Minibinder variants against a Chloroflexota HRDC domain-containing protein

The target is an HRDC domain-containing protein from Chloroflexota.

Target sequence: MTDALIEIRRVPLPGKEFILSEGVKKSLDATGKSGIVTSTSASSHLQTRDVTTAITGLTLSEVTELESSILNSPEAQSRLMALEELSVKVTYQTLIILAPPENTDMGKAQYINRRYLKAKRGQSQLLIEALLEWREKFNKKPMVTRPLASDLDIVRITSPIETLEELAGNISTINTDPDHKKNRDAVSELTASGFQTNSRIIYRV

Starting binder sequence: SDVADLFSNFFIVVLDPDMSEDFDLMMAFMEFLDEGGGDDDDLIEFVLENANESQREDLIEYLKEYGADDLVERLR

The predicted pose of the binder on its target:
Amino acid sequence: MTDALIEIRRVPLPGKEFILSEGVKKSLDATGKSGIVTSTSASSHLQTRDVTTAITGLTLSEVTELESSILNSPEAQSRLMALEELSVKVTYQTLIILAPPENTDMGKAQYINRRYLKAKRGQSQLLIEALLEWREKFNKKPMVTRPLASDLDIVRITSPIETLEELAGNISTINTDPDHKKNRDAVSELTASGFQTNSRIIYRV
Amino acid sequence: SDVADLFSNFFIVVLDPDMSEDFDLMMAFMEFLDEGGGDDDDLIEFVLENANESQREDLIEYLKEYGADDLVERLR
């Protein structure tokens, strides 16, 4: 039994952010599954914001069942097509949950911070192990995932965040705290490059 | 500029950071910006030098959605 989540990332057409966001909330509701919808934070200085759905609490078997239910439902297909018509791009993936978030109050979370770390070639398993070790130094432990099928060298760290002050503190700890130097150096040696986003939670079920 | 804004939105938001080739292009674009970026001609050259066929086709489709037909012609 493997814990997973589905992540659907949509980039809205110009002027369609709010209409897309409402449609995405309804689409999540229609799954009957737990999840969240996030939108890229205004602090990104970008003209267009993505709208991302994370469908949570799944096993890989349940991912298959959800896909089968969509294949068998003209109503679900019509709804998804309408969302595609509001979007420049849609990406869909399953993430394998290697470690869940711990000591996090999802009811109070306002942001989802997503870090993408590309491992050096052949180093993805060692990078995962280093990240699993490093997360133990935090009281609020981030989720660690990898893709099921997309690019296996990219490891994700996902942190539910209550305030931007908390995020700034986390970044300061990750980058400068001497008690974390060994962990920081180990991850740095295994990582080719990194990227992060911060998104506002706009809906949860 | 409008061109710079459209390209930044494509490279930072539209590209999929979970795909290795898109991730690499995102990182290359961030380095381009860290080095001072450039004008519209420099952005076009960045794309022609760094994007693969699929990424260039995605950018073209994106630019068509924003009505930037002159930029589309420069990328063909």

Nothing here is measured in a lab: all structures and effects on binding are computed predictions.

The first mutant is D18F, in the loop between the binder's first two helices. D18 forms a hydrogen bond with target Q93 and a salt bridge with target R156, and touches target Y116, but it also sits near the like charge of target E7. In this mutant, predicted binding is stronger than in the starting design. F18 lies against target Q93, L95, Y116, P147, I154 and R156, with backbone hydrogen bonds to target S150 and D151. Filling this partly hydrophobic site and removing the repulsion probably outweigh the lost polar bonds. D18F becomes the current lead.

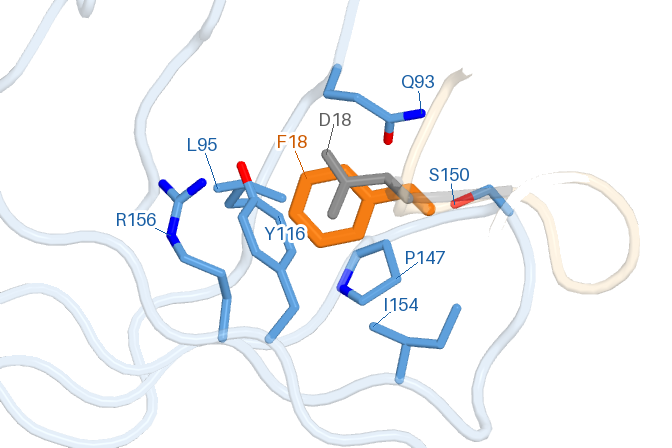
D18F among target Q93, L95, Y116, P147, I154 and R156, with the old side chain in gray, the new one in orange and target residues in blue. In every panel, a dashed line is a polar contact in that particular model; some don't hold up in repeat predictions, and the text doesn't count them.

P17I+E65L changes a loop proline that rests against target Y116 and F195, and a helix 4 glutamate that touches target L13. Following these edits, the modelled complex shows greatly impaired binding relative to the current lead. The binder cannot be placed reliably, so there are no new contacts to read. Proline may hold the loop in shape beside binder F18, but the two edits cannot be separated.

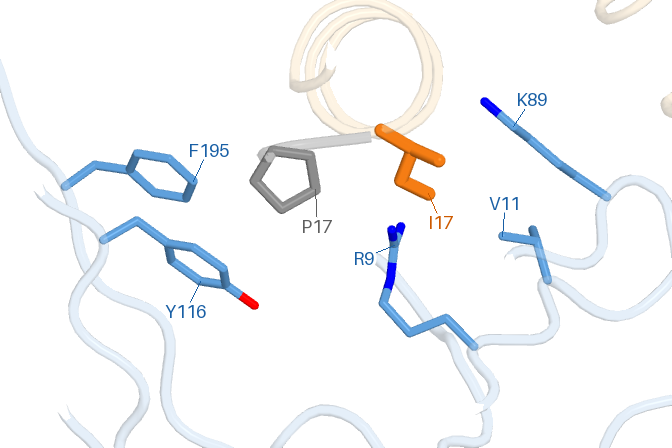
P17I, overlaid on the earlier design's pose, with target R9, V11, K89, Y116 and F195.

F18L+F23N replaces two aromatic residues of the binder. F18 occupies the site around target L95 and P147, while F23, in helix 2, contacts target Y116, K118, I154 and the strand from S193 to F195. This mutant's engagement with the target is predicted to fade sharply, and no dependable bound arrangement emerges. Leucine is smaller than phenylalanine and asparagine is polar, so either edit could take away needed hydrophobic contact.

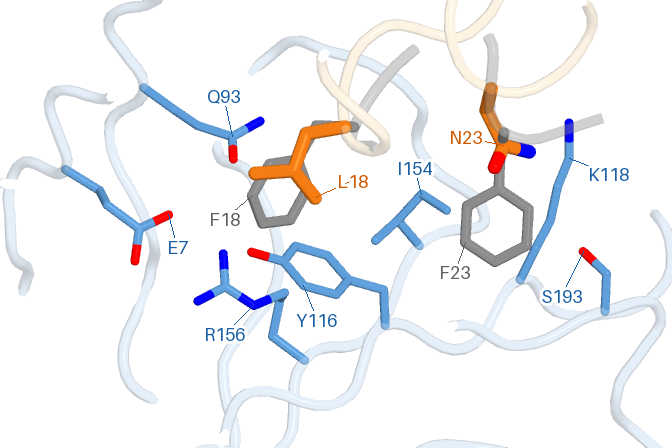
F18L+F23N with target Q93, Y116, K118, I154, R156 and S193.

S20E alters a serine at the start of helix 2 that hydrogen-bonds to target K118 and D151. Computed binding is weaker than in the current lead. E20 forms salt bridges with target K118 and R121 and touches target L152, but the bonds to target D151 disappear, including the backbone bond from binder F18. A longer, acidic side chain seems to suit the space beside that aspartate poorly, despite the new charge pairs.

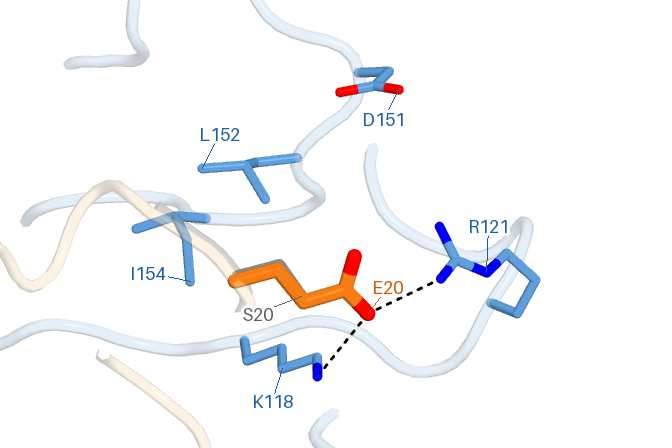
S20E with target K118, R121, D151 and L152.

D16E+M26F lengthens a loop aspartate that only grazes target R9, K89, T91 and Q93, and replaces a helix 2 methionine lying against target F195. After these edits, the complex shows severely impaired binding in the prediction, with no settled position for the binder. Both new side chains are bulkier, so crowding is plausible, though it is unclear at which position.

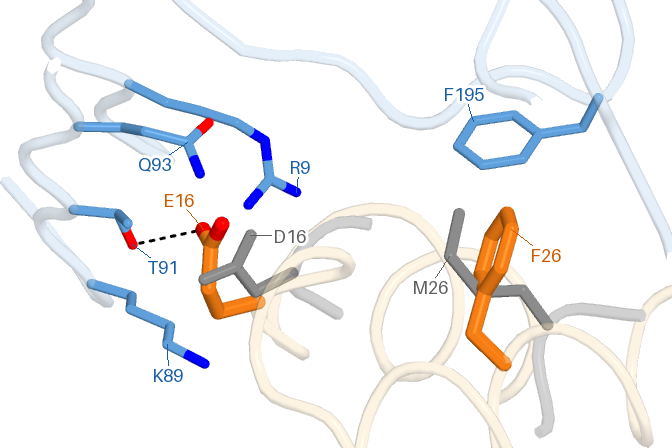
D16E+M26F with target R9, K89, T91, Q93 and F195.

I12Q+S20W changes a helix 1 isoleucine that touches target L46, along with the serine bonded to target K118 and D151. Engagement is expected to weaken compared with the current lead. Q12 makes no lasting contact with the target. W20 still touches and hydrogen-bonds to target D151, but gives up the bond to target K118. Either the lost hydrophobic contact or the disturbed hydrogen bonding could account for the decline.

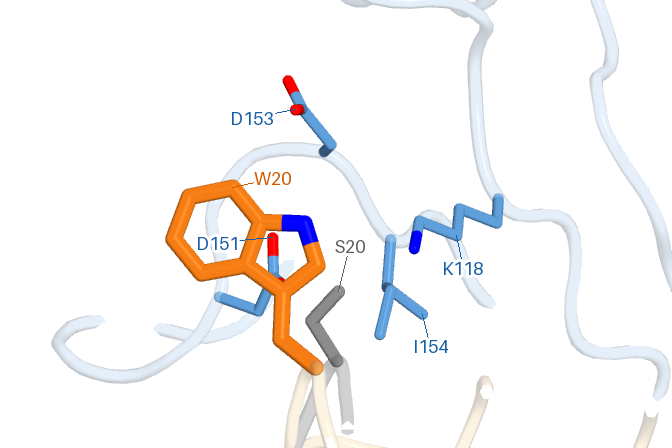
S20W with target K118, D151, D153 and I154.

V13I+F23I edits both sides of the binder's loop. V13, at the end of helix 1, touches target T48 and D50 and makes a backbone hydrogen bond to target R9. F23 sits among target Y116, K118, I154 and S193 to F195. In this mutant, the modelled hold on the target is stronger than in the current lead. I13 keeps the backbone bond and reaches target V11, T40, R49 and D50, while I23 meets the same residues as the ring it replaces. Binder D24 also gains a hydrogen bond to target S193. The wider reach of I13 is a possible cause, although this pair alone cannot assign the credit. Both edits are carried forward into the current lead.

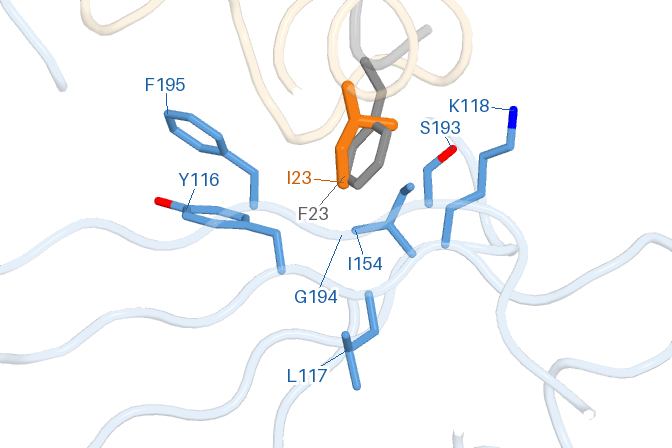
F23I with target Y116, K118, I154, S193, G194 and F195.

I13V puts valine back in place of the isoleucine that contacts target V11, T40, R49 and D50, leaving binder I23 as it is. Following this edit, the complex shows much poorer predicted binding. V13 keeps the backbone bond to target R9, but otherwise touches only target V11. The extra carbon of isoleucine therefore appears to matter, probably by filling the space toward target T40, R49 and D50. The result also suggests that the preceding gain comes from V13I and that F23I is no help by itself.

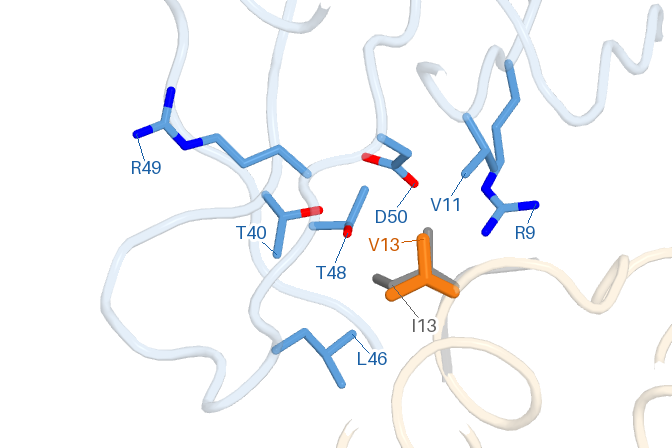
I13V with target R9, V11, T40, R49 and D50.

S20T+E65K adds a methyl group to the serine that bonds with target K118 and D151, and reverses the charge of the glutamate beside target L13. Predicted engagement falls far below that of the current lead, and the complex has no trustworthy geometry. A branched side chain may not fit at binder position 20, or the new lysine may be repelled by target K89. Neither idea is tested separately.

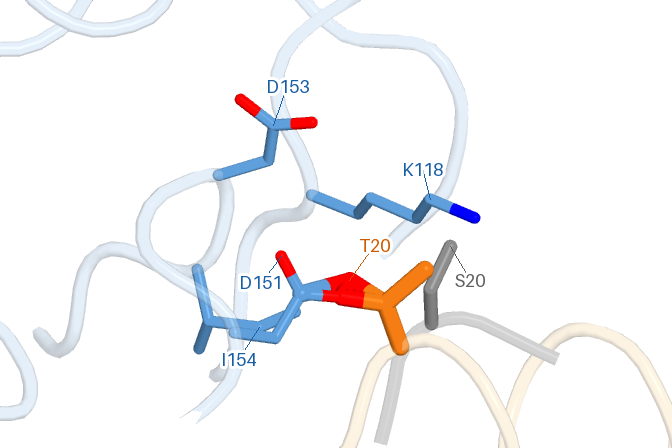
S20T with target K118, D151, D153 and I154.

F18Y+D24T adds a hydroxyl to the ring seated against target L95, Y116, P147 and I154. It also replaces the helix 2 aspartate that forms a salt bridge with target K118 and a hydrogen bond with target S193. Binding is computed to be far weaker than in the current lead, with no reliable placement of the binder. The hydroxyl may be hard to accommodate in that site, and threonine cannot make the salt bridge, so either edit could be responsible.

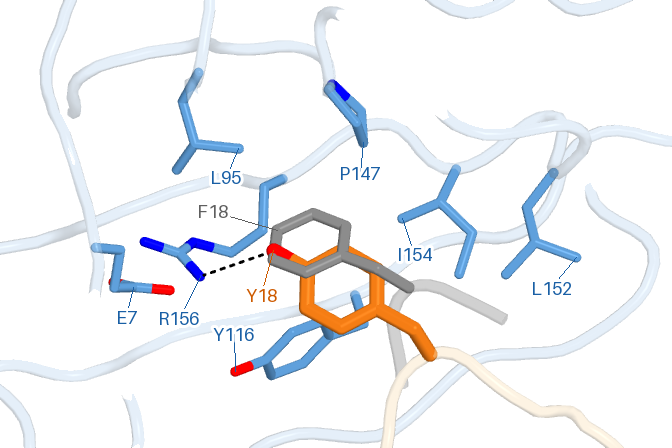
F18Y with target E7, L95, Y116, P147, I154 and R156.

I13T+I23T replaces the isoleucine facing target V11, T40, R49 and D50 and the one facing the patch around target Y116 and F195. With these edits, the modelled complex shows a large loss of binding, and its arrangement is uncertain. Threonine is branched like isoleucine but smaller and polar, which suggests that at least one of these positions needs hydrophobic bulk.

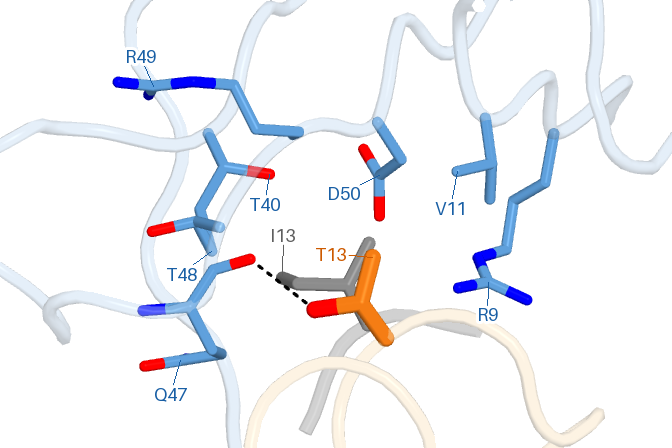
I13T with target R9, V11, T40, R49 and D50.

D58E+E65I lies entirely in helix 4, where D58 has no consistent contact with the target and E65 touches target L13. This mutant's engagement is predicted to intensify relative to the current lead. E58 forms a salt bridge with target K89, and I65 settles against target P14 and V88. The longer acid probably spans a gap that aspartate cannot, while isoleucine suits its nonpolar neighbours. Their separate shares are unknown, and both edits join the current lead.

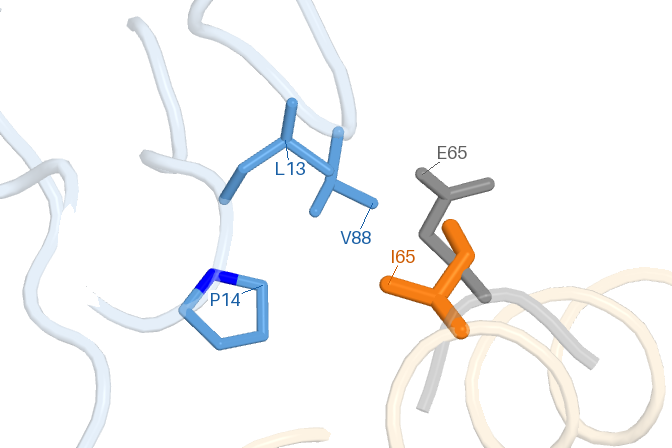
E65I with target L13, P14 and V88.

I13V+F18D restores two starting residues. In the current lead, I13 contacts target T40, R49 and D50, and F18 fills the site around target L95 and P147. The mutant's predicted binding is weaker than the lead's. V13 retains only target D50 and the backbone bond to target R9. D18 regains its polar bonds to target Q93 and R156, but again sits near target E7 and loses target L95, P147 and I154. Reduced packing at both sites is the likely cause. The contacts do not explain why this drop is milder than that of I13V alone on the earlier lead.

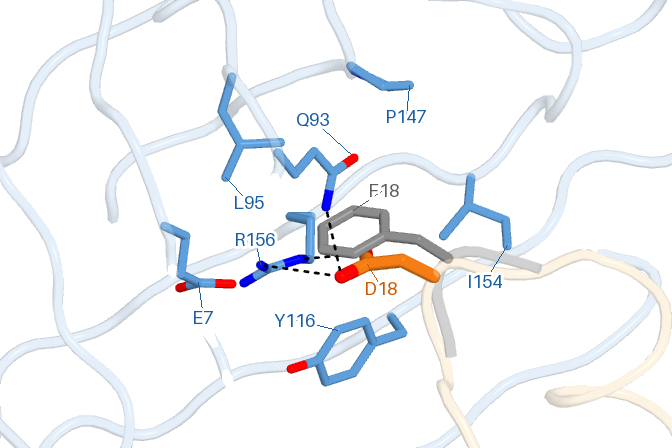
F18D with target E7, Q93, L95, Y116, P147, I154 and R156.

I13G+F18D makes the same swap of the ring beside target L95 and P147, and removes altogether the side chain that touches target T40, R49 and D50. Following these edits, computed binding is impaired compared with the current lead. G13 keeps only the backbone bond to target R9, D18 makes the same contacts as in the previous mutant, and binder S20 loses its hydrogen bonds to target K118. Lost packing is again a likely reason, although the penalty does not simply track side-chain size at position 13.

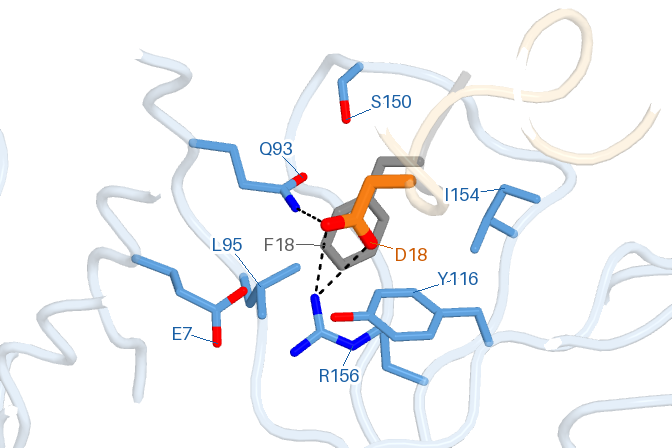
F18D with target E7, Q93, Y116, S150, I154 and R156.

L6S changes a helix 1 leucine that has no persistent contact with the target. Engagement is expected to fade steeply, and the binder no longer takes up a well-defined position. Interface contacts do not explain this. L6 may help hold the binder's own helices together, a job that a small polar serine would do poorly.

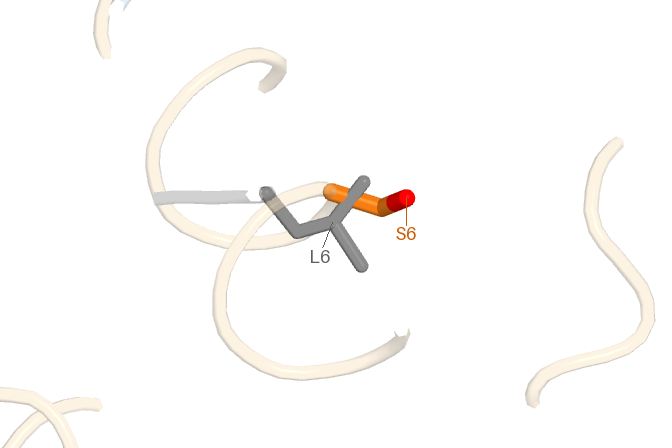
L6S, with no target residue near enough to be drawn.

The best design overall is V13I+D18F+F23I+D58E+E65I. Its interface is modelled with confidence, and its predicted binding is far better than that of the starting design.

Final binder sequence: SDVADLFSNFFIIVLDPFMSEDIDLMMAFMEFLDEGGGDDDDLIEFVLENANESQREELIEYLKIYGADDLVERLR

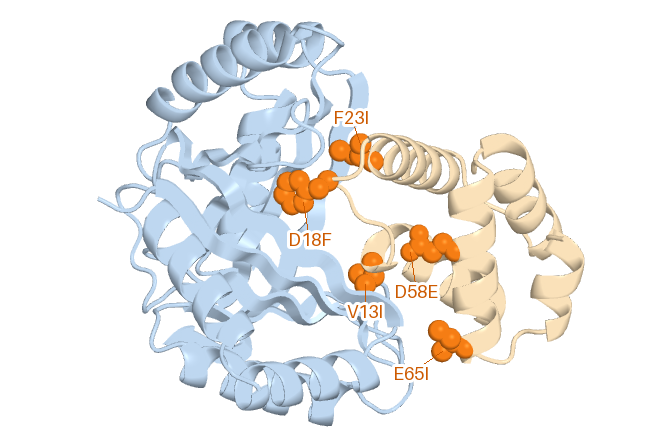
The whole final complex, with the target in pale blue, the binder in pale orange and the side chains that differ from the start as orange spheres.

The predictions favor well-fitted hydrophobic side chains in and around the binder's first loop. The clearest cases, each supported by a single edit, are phenylalanine at binder position 18, against target L95, Y116, P147 and I154, and isoleucine at position 13, against target T40, R49 and D50. Binder position 23 appears to need a sizeable nonpolar residue, phenylalanine or isoleucine, facing target Y116 and F195. Beside it, the favored designs keep a small serine at position 20, next to target K118 and D151, and an aspartate at position 24 paired with that lysine. In helix 4, E58 and I65 are favored as a pair, the acid reaching target K89 and the hydrophobe covering target P14 and V88.

The predictions disfavor an acid at binder position 18 or 20, a smaller side chain at position 13, and serine in place of L6, even though that leucine lies off the interface. With less certainty, because these edits appear only in pairs, they also argue against leucine or tyrosine at position 18, polar residues at 12 or 23, added bulk at 16, 20 or 26, lysine at 65, and replacing P17 or D24.